The starting design is a nanobody (VHH) directed at a bacterial DUF4406 domain-containing protein, and the predictions give it no settled position on that target. All structures and effects described here are computational, each verdict coming from a modelled interface and none from a laboratory measurement.

Target sequence: MILVAGPYRSGTGDDPAKLRANVDSMNDVAVRLFRQGHLPVTGEALALPLIERAGSGTVGDAVFDEIFHPISSRLLSRCDAVLRVGGPSAGADEMVRQARAEGKLVFTALDDVPGPA

Starting nanobody: EVQLVESGGGLVQPGRSLTLSCAASGFISSKNLFGWYRQAPGKQRELVAAIFFADKKYADSVKGRFTISRDNAKNSIYLQMNSLRPEDTALYYCARLVGGDYYSGDNYWGQGTQVTVSS

Structure prediction before any mutation:
């Protein structure tokens, strides 16, 4: 299982179209991993529906912060690797730091991810 | 293909409220990016509000007065318009955005619903 980690809010000013563009970019990478035979996941795909159901009124509020990073951290602990994509992101860099601390593989380019045996 | 049908427009006095509805064909979810736009006579179409999950954006001219919301179970997007002013008079459009560009020609548009605010 491979976590695709990249920017969500970083550099967006919380503009809905820029947030969606970041989700789409990570999902495009995830589709390529799936087609190579991997199980890709993103923190956003797990977190955002829960944040909405938990009653978040705006991105970055207390409900958002309660769920977004902690659930991504829990998800990563169940993954074998991280693929770090996209531009600057403190959150994505924290996922890479955690992955290394937990002895997981870290890739910075899709082409570096080995195919399944 | 996505079809969008707006409703709820009408003639109202300044200071009153209206709720616009946008019925979407097919299934919608929080993963979809929707916007409400308006076009006054002789002006370009402008974004009024947008929604993606819990993230919302409003034009400065409507902040604090208008609220966008979504009900996925009803396949509908809403615009609650409070404290209406004569300058809010326009044809209001619902749109589903294909990409990250609010003004792309590839976005899916409804036919619009007229809102007229006058004494």
């Amino acid at each position: 299982m491979i976590l695709v980690a990249g920017p969500y809010r970083s550099g967006t000013g919380d503009d809905p179209a820029k947030l969606r563009a970041n989700v789409d970019s990570m999902n495009d990478v995830a589709v390529r991993l799936f087609r190579q035979g991997h199980l890709p996941v993103t923190g956003e795909a797990l977190a955002l529906p829960l944040i909405e159901r938990a009653g978040s009124g705006t991105v970055g509020d207390a409900v958002f912060d309660e769920i977004f990073h902690p659930i991504s951290s829990r998800l990563l602990s169940r993954c074998d690797a991280v693929l770090r994509v996209g531009g600057p992101s403190a959150g994505a860099d924290e996922m890479v730091r955690q992955a290394r601390a937990e002895g997981k593989l870290v890739f910075t380019a899709l082409d570096d991810v080995p195919g399944p045996a | 293909e996505v079809q969008l049908v707006e409703s709820g427009g009408g003639l109202v006095q300044p200071g009153r409220s209206l709720t616009l509805s946008c019925a979407a064909s097919g299934f919608i979810s929080s993963k979809n990016l929707f916007g409400w736009y308006r076009q006054a006579p002789g002006k370009q179409r402008e974004l009024v509000a947008a929604i993606f999950f819990a993230d919302k954006k409003y034009a400065d001219s409507v902040k604090g007065r208008f609220t966008i919301s979504r009900d996925n179970a009803k396949n509908s997007i809403y615009l609650q318009m409070n404290s209406l002013r004569p300058e809010d008079t326009a044809l209001y459009y619902c749109a589903r955005l294909v990409g990250g560009d609010y003004y792309s020609g590839d976005n899916y548009w409804g036919q619009g619903t007229q809102v007229t605010v006058s004494s």

Numbering runs sequentially along each chain and follows no antibody scheme. Target residues are identified as such, and all others belong to the binder. Each variant is built on and compared with the template, the best design up to that point.

## Variant 1: D55->W

For D55->W, predicted binding to the target is lower. The substitution replaces a small acidic side chain in CDR2 with a large aromatic one. Neither design is placed reliably, so contacts cannot explain the difference, and the starting design remains the template.

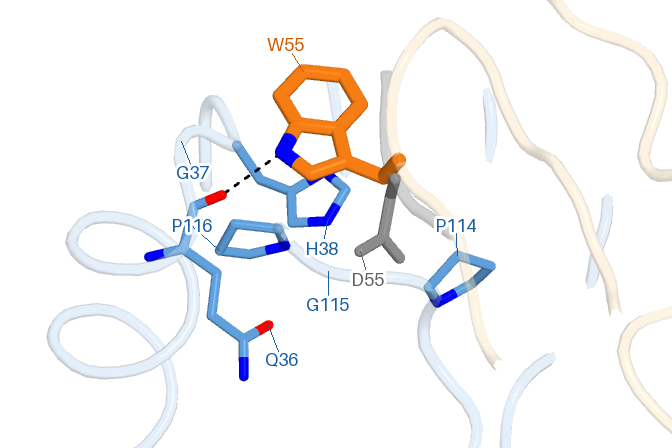
D55->W near target Q36, G37, H38 and P114 to P116, with the old binder laid onto the new pose, the old side chain gray, the new one orange and target residues blue. Here and below, any dashes link polar atoms that lie close in one sampled model; a bond that most other predictions lack is treated as absent in the text.

## Variant 2: A54->Q + D55->L

With A54->Q + D55->L, the binder may well hold the target less avidly, according to the prediction. CDR2 gains a polar amide and trades a charge for a hydrophobic group. The pose is still uncertain, the effects cannot be separated, and neither substitution is kept.

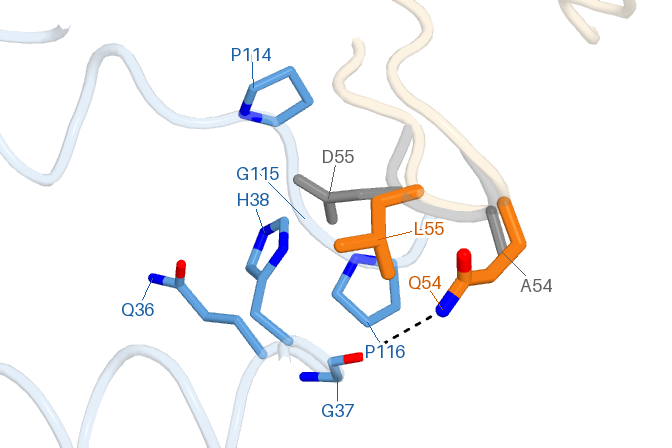
A54->Q + D55->L near target Q36 to H38 and P114 to P116, with the old binder superposed on the new pose.

## Variant 3: A54->V

Applied to this binder, A54->V is predicted to be highly beneficial for binding the target. The nanobody now takes a definite position, with V54 of CDR2 resting against target E52, S56, T58 and V59, where a helix gives way to a loop. The branched hydrophobic side chain probably fills space that alanine cannot reach. This variant becomes the template.

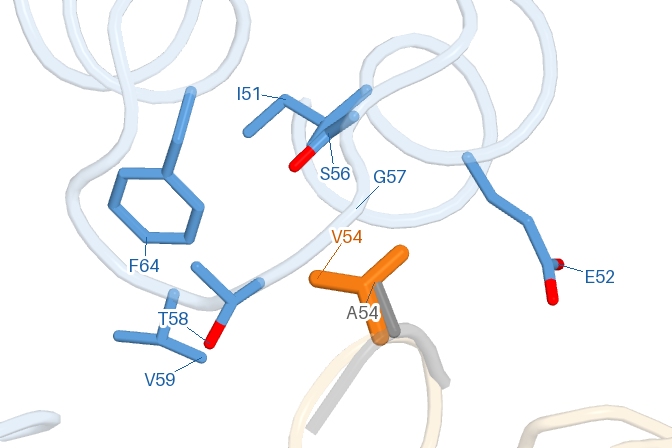
A54->V among target I51, E52, S56 to V59 and F64.

## Variant 4: D55->G

Under D55->G, modelled binding to the target is worse. In the template, D55 lies against target D14, P16, L19 and V59. The variant sits differently, with G55 only grazing target P114 and G115. Glycine removes the side chain and frees the backbone, which may unsettle CDR2. The template keeps D55.

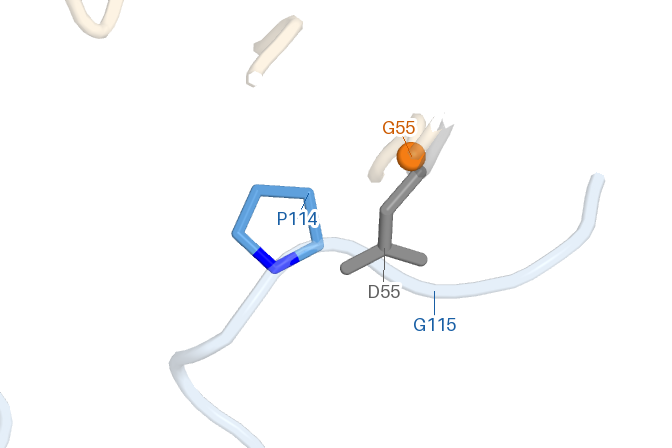
D55->G near target P114 and G115, with the old binder laid onto the new pose.

## Variant 5: K31->D

When K31->D is applied, predicted binding to the target strengthens. Neither lysine nor aspartate at this CDR1 position touches the target consistently, so the contacts do not explain the gain. The charge reversal might act at longer range or through the shape of the loop. D31 joins V54 in the template.

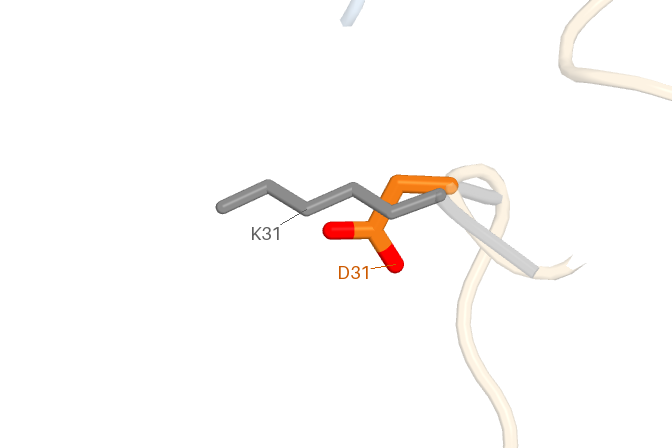
K31->D, with no target residue near enough to be drawn.

## Variant 6: F52->W + D55->A

For F52->W + D55->A, computed binding to the target is higher. F52 in CDR2 meets target P16, L19, R20 and V23, and the larger tryptophan keeps these partners while reaching target Y8 and L48. A55 retains target P16 but gives up target L19 and V59, and K56 gains a hydrogen bond to the backbone of target G57.

Broader aromatic packing and removal of a charge from hydrophobic surroundings are both plausible causes, and this variant does not distinguish them. Both substitutions enter the template.

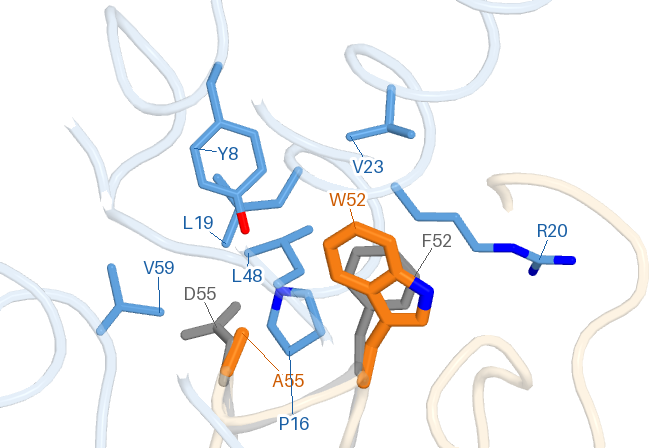
F52->W + D55->A with target Y8, P16, L19, R20, V23, L48 and V59.

## Variant 7: K56->Y

With K56->Y, the binder is expected to hold the target less avidly. The hydrogen bond from this CDR2 position to target G57 disappears, and tyrosine only brushes target D14, P16, G57 and T58. A new backbone hydrogen bond between V54 and target V59 apparently does not compensate. K56 stays.

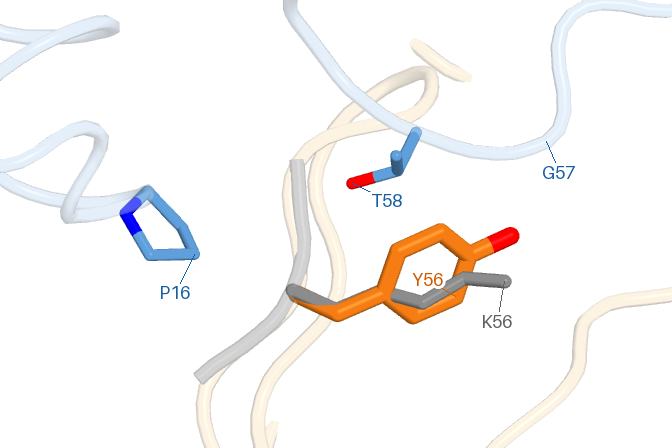
K56->Y beside target P16, G57 and T58.

## Variant 8: W52->E

Applied to the template, W52->E is predicted to be severely detrimental to binding. The glutamate packs against target R20, forms a salt bridge with it and hydrogen-bonds to its backbone, but abandons the rest of the tryptophan's patch. In CDR3, V98 and G99 lose their backbone hydrogen bonds to target R20. A charge pair seems a poor exchange for broad hydrophobic cover, and W52 is retained.

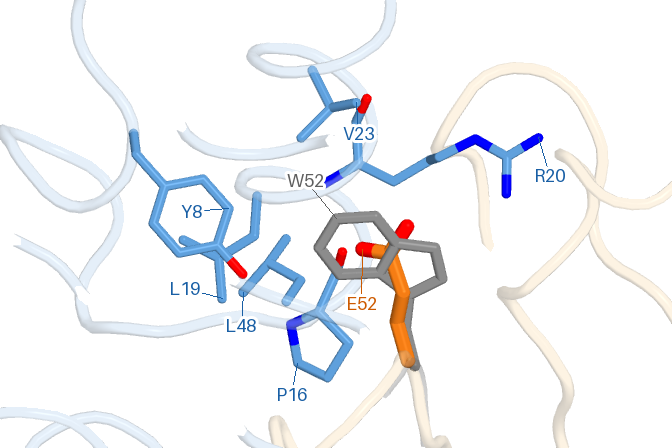
W52->E with target Y8, P16, L19, R20, V23 and L48.

## Variant 9: L33->Q + I51->R

Under L33->Q + I51->R, predicted binding is far worse. L33 in CDR1 lies against target P16, A17 and R20, of which glutamine keeps only the last. In CDR2, I51 scarcely reaches target P16, whereas arginine forms a salt bridge with target E52. W52 also loses target Y8 and P16, and G99 loses its hydrogen bond to target R20. Either substitution could be disturbing the central packing, and both are set aside.

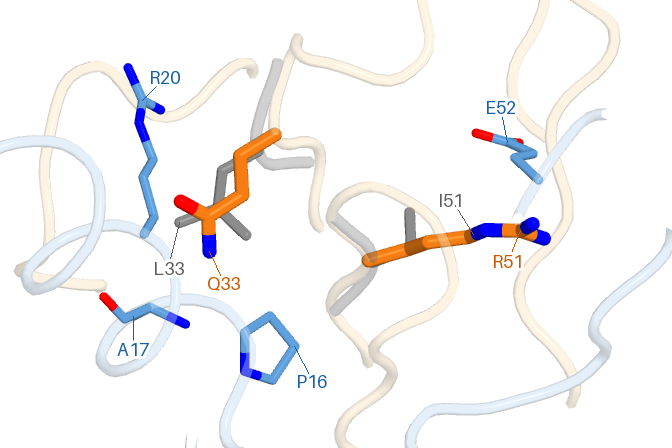
L33->Q + I51->R with target P16, A17, R20 and E52.

## Variant 10: D31->A + K56->P

When D31->A + K56->P is applied, modelled binding weakens sharply. The nanobody adopts another pose. Position 31 trades a faint touch on target R20 for faint ones on target D80 and L105, while position 56 leaves target G57 for a backbone hydrogen bond with target G115. Proline may distort CDR2, although its effect is not isolated. The template is unchanged.

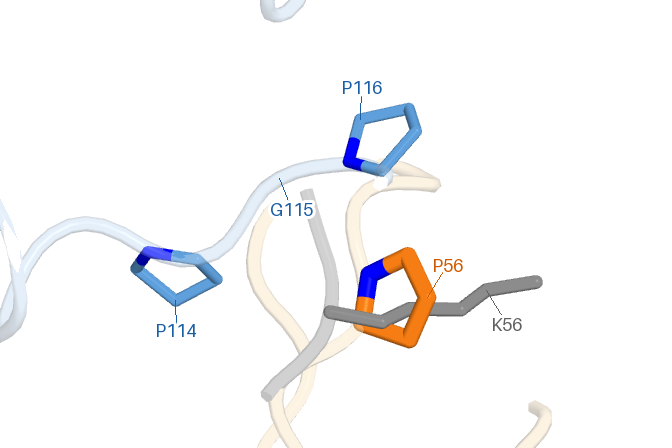
K56->P near target P114, G115 and P116, with the old binder superposed on the new pose.

## Variant 11: A55->W

For A55->W, predicted binding is much lower. Alanine touches only target P16, whereas tryptophan spreads over target Y8, R9, D14, P16, L19, V59 and F64 and hydrogen-bonds to target Y8. However, V54 parts from target T58 and V59, and K56 loses its bond to target G57. The large ring appears to gain its contacts by displacing more valuable ones, and A55 remains.

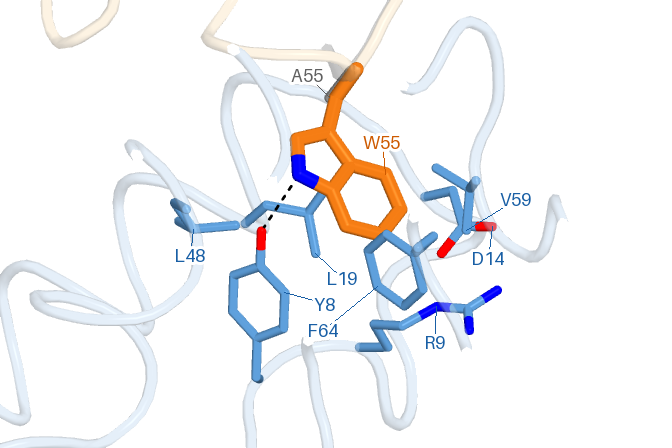
A55->W among target Y8, R9, D14, L19, L48, V59 and F64.

## Variant 12: D31->N + K57->V

With D31->N + K57->V, the binder is expected to hold the target much as before. Asparagine, like aspartate, only skims target R20. In CDR2, valine preserves the packing of K57 against target P16 but loses its salt bridge with target D15. That bridge seems dispensable, unless the substitutions offset each other. Neither is carried forward.

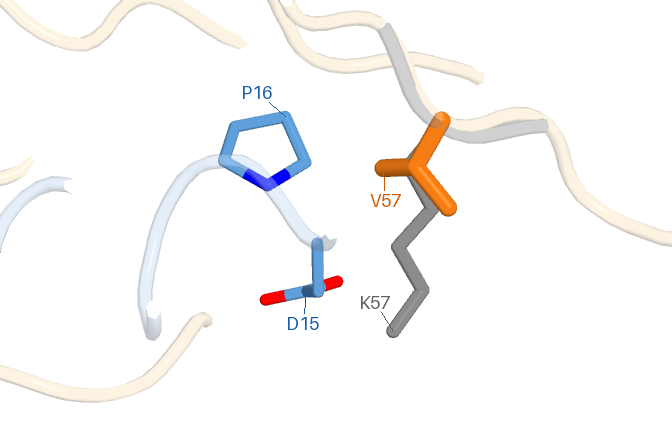
K57->V beside target D15 and P16.

## Variant 13: V54->Y

Applied to this binder, V54->Y is predicted to be detrimental to binding. Tyrosine keeps target I51, S56, T58 and V59, adds target L48 and F64, and hydrogen-bonds to target Y8. Packing against target E52 is lost, as is the bond from K56 to target G57. The extra bulk probably shifts CDR2 along the target loop, and the template keeps valine.

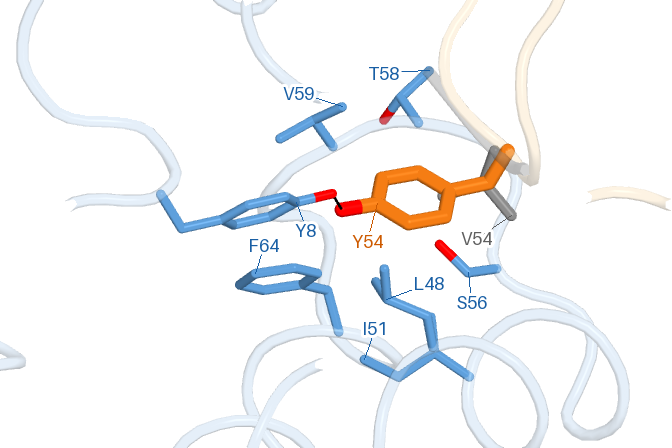
V54->Y with target Y8, L48, I51, S56, T58, V59 and F64.

## Variant 14: F53->G + G100->S

Under F53->G + G100->S, computed binding is worse. F53 in CDR2 covers target L48 and P49, whereas glycine hardly reaches target E52, and neighbouring W52 loses target Y8 and L48. In CDR3, serine turns a marginal contact with target A17 into packing. Loss of the aromatic ring is a plausible cause but is not tested alone. Both substitutions are dropped.

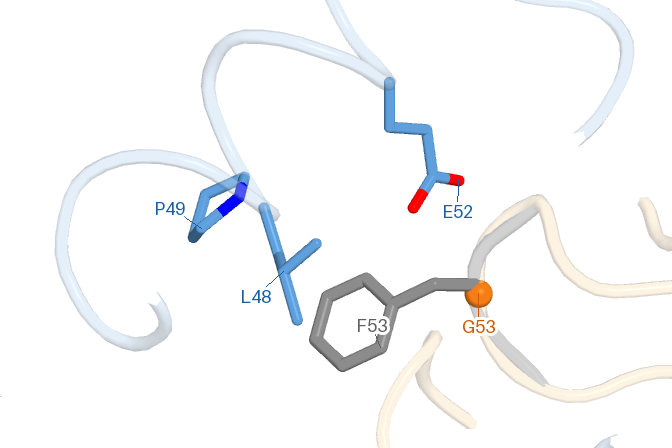
F53->G beside target L48, P49 and E52.

## Variant 15: A50->R

When A50->R is applied, binding is expected to weaken. Alanine at the start of CDR2 just grazes target P16, while arginine lies against target P16 and A17 and pairs with the charge of target D15, which K57 now packs against too. Hydrogen bonds are lost from K56 to target G57, G99 to target R20 and Y102 to target D15. The long side chain seems to crowd the existing network, and A50 stays.

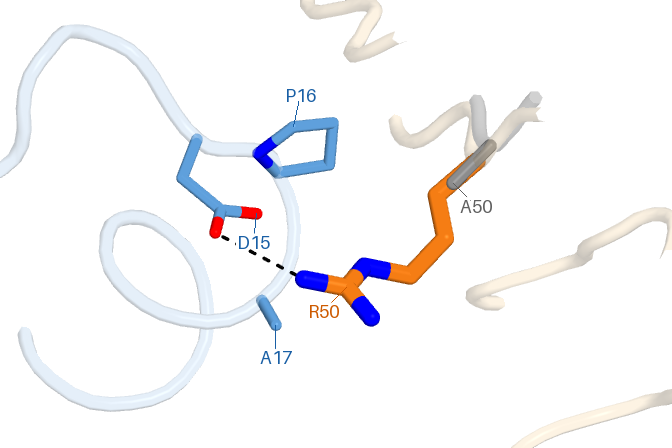
A50->R with target D15, P16 and A17.

## Variant 16: L33->I

For L33->I, predicted binding is about steady. Isoleucine meets target P16, A17 and R20 just as leucine does, although L97 loses its backbone hydrogen bond to target R20. Hydrophobic character and size appear to matter more here than the position of the branch. The template retains L33.

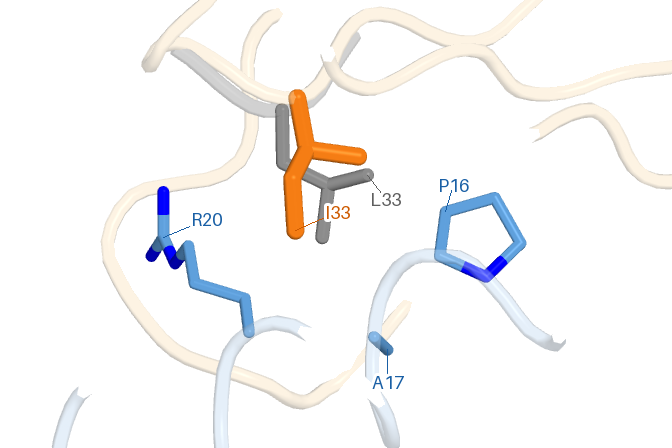
L33->I against target P16, A17 and R20.

## Variant 17: K56->T

With K56->T, the binder is predicted to hold the target far less avidly. Threonine loses the hydrogen bond to the backbone of target G57 and makes only glancing contact with target D14 and P16. Together with the tyrosine and proline variants, this suggests that the site needs lysine's flexible reach or its charge. The substitution is not kept.

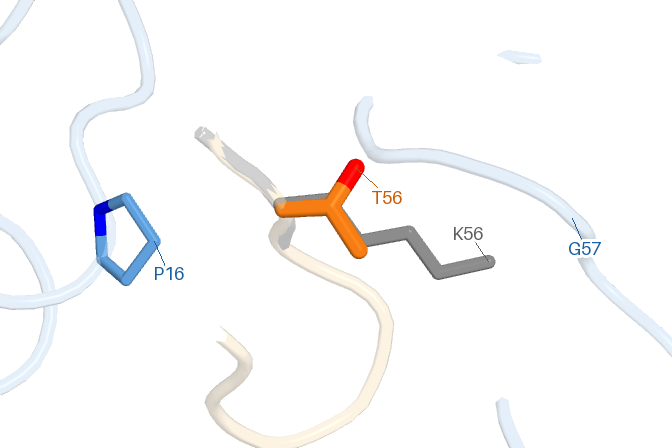
K56->T near target P16 and G57.

## Variant 18: W52->A

Applied to the template, W52->A is predicted to be strongly detrimental to binding. Of the tryptophan's packing, only a faint touch on target P16 survives. L33 loses its packing against target R20, and L97 and V98 lose their backbone hydrogen bonds to it, while framework N72 gains one to target E52. As with glutamate, the losses spread, suggesting that the ring helps seat the other loops. W52 stays.

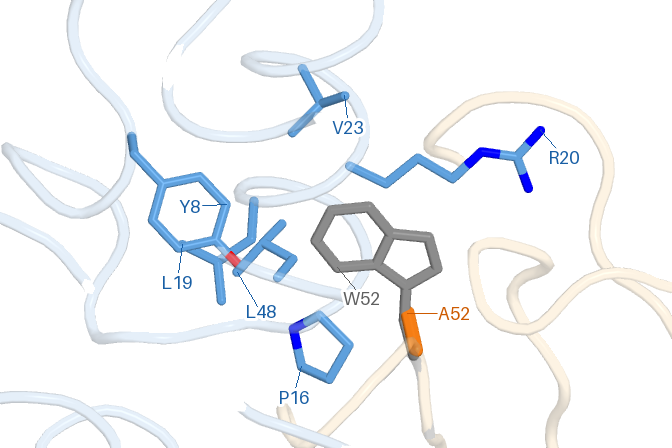
W52->A with target Y8, P16, L19, R20, V23 and L48.

## Variant 19: G100->I

Under G100->I, modelled binding is essentially unaffected. Isoleucine, like glycine, only brushes target A17, and V98 loses its backbone hydrogen bond to target R20 at no evident cost. This CDR3 position probably lies at the rim, with room for a side chain. The template is unchanged.

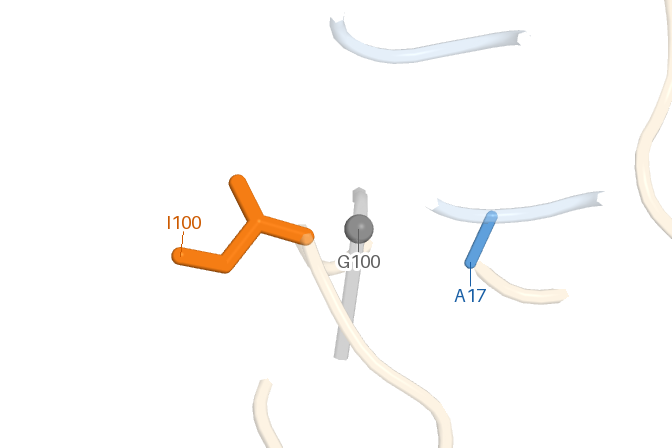
G100->I beside target A17.

## What the target asks of a binder

The best design overall is variant 6, which carries K31->D + F52->W + A54->V + D55->A. It has a confidently modelled interface and is predicted to bind far better than the starting design.

Final nanobody: EVQLVESGGGLVQPGRSLTLSCAASGFISSDNLFGWYRQAPGKQRELVAAIWFVAKKYADSVKGRFTISRDNAKNSIYLQMNSLRPEDTALYYCARLVGGDYYSGDNYWGQGTQVTVSS

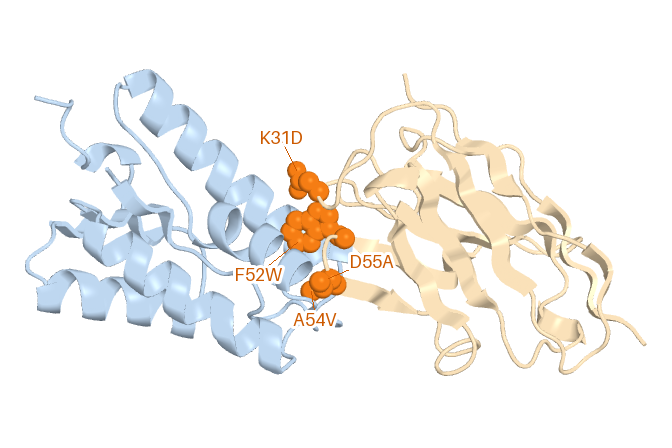
The whole final complex, with the target pale blue, the binder pale orange and side chains that differ from the start as orange spheres.

The predictions favor an interface centred on CDR2. Position 52 calls for a large aromatic side chain, with tryptophan covering target Y8, P16, L19, R20, V23 and L48, and F53 extends this cover over target L48 and P49. Position 54 prefers compact, hydrophobic valine to alanine or tyrosine. Alanine is well accommodated at 55, and lysine at 56, bonded to the backbone of target G57, outperforms every replacement tried.

Around this centre, leucine or isoleucine at 33 suits the target helix at P16, A17 and R20. The backbone of L97, V98 and G99 holds target R20, Y102 engages target D15 and A17, and S30 and framework R70 make polar contacts with target E52, although none of these supporting residues is varied. Aspartate is favored over lysine at 31 for reasons the contacts do not reveal, and positions 57 and 100 appear tolerant.

The predictions disfavor a small or acidic residue at 52, large rings at 54 or 55, and the tested variants that introduce glycine, proline or arginine into CDR2. Added packing or a new salt bridge does not raise predicted binding when it comes at the expense of the W52 patch or the K56 hydrogen bond.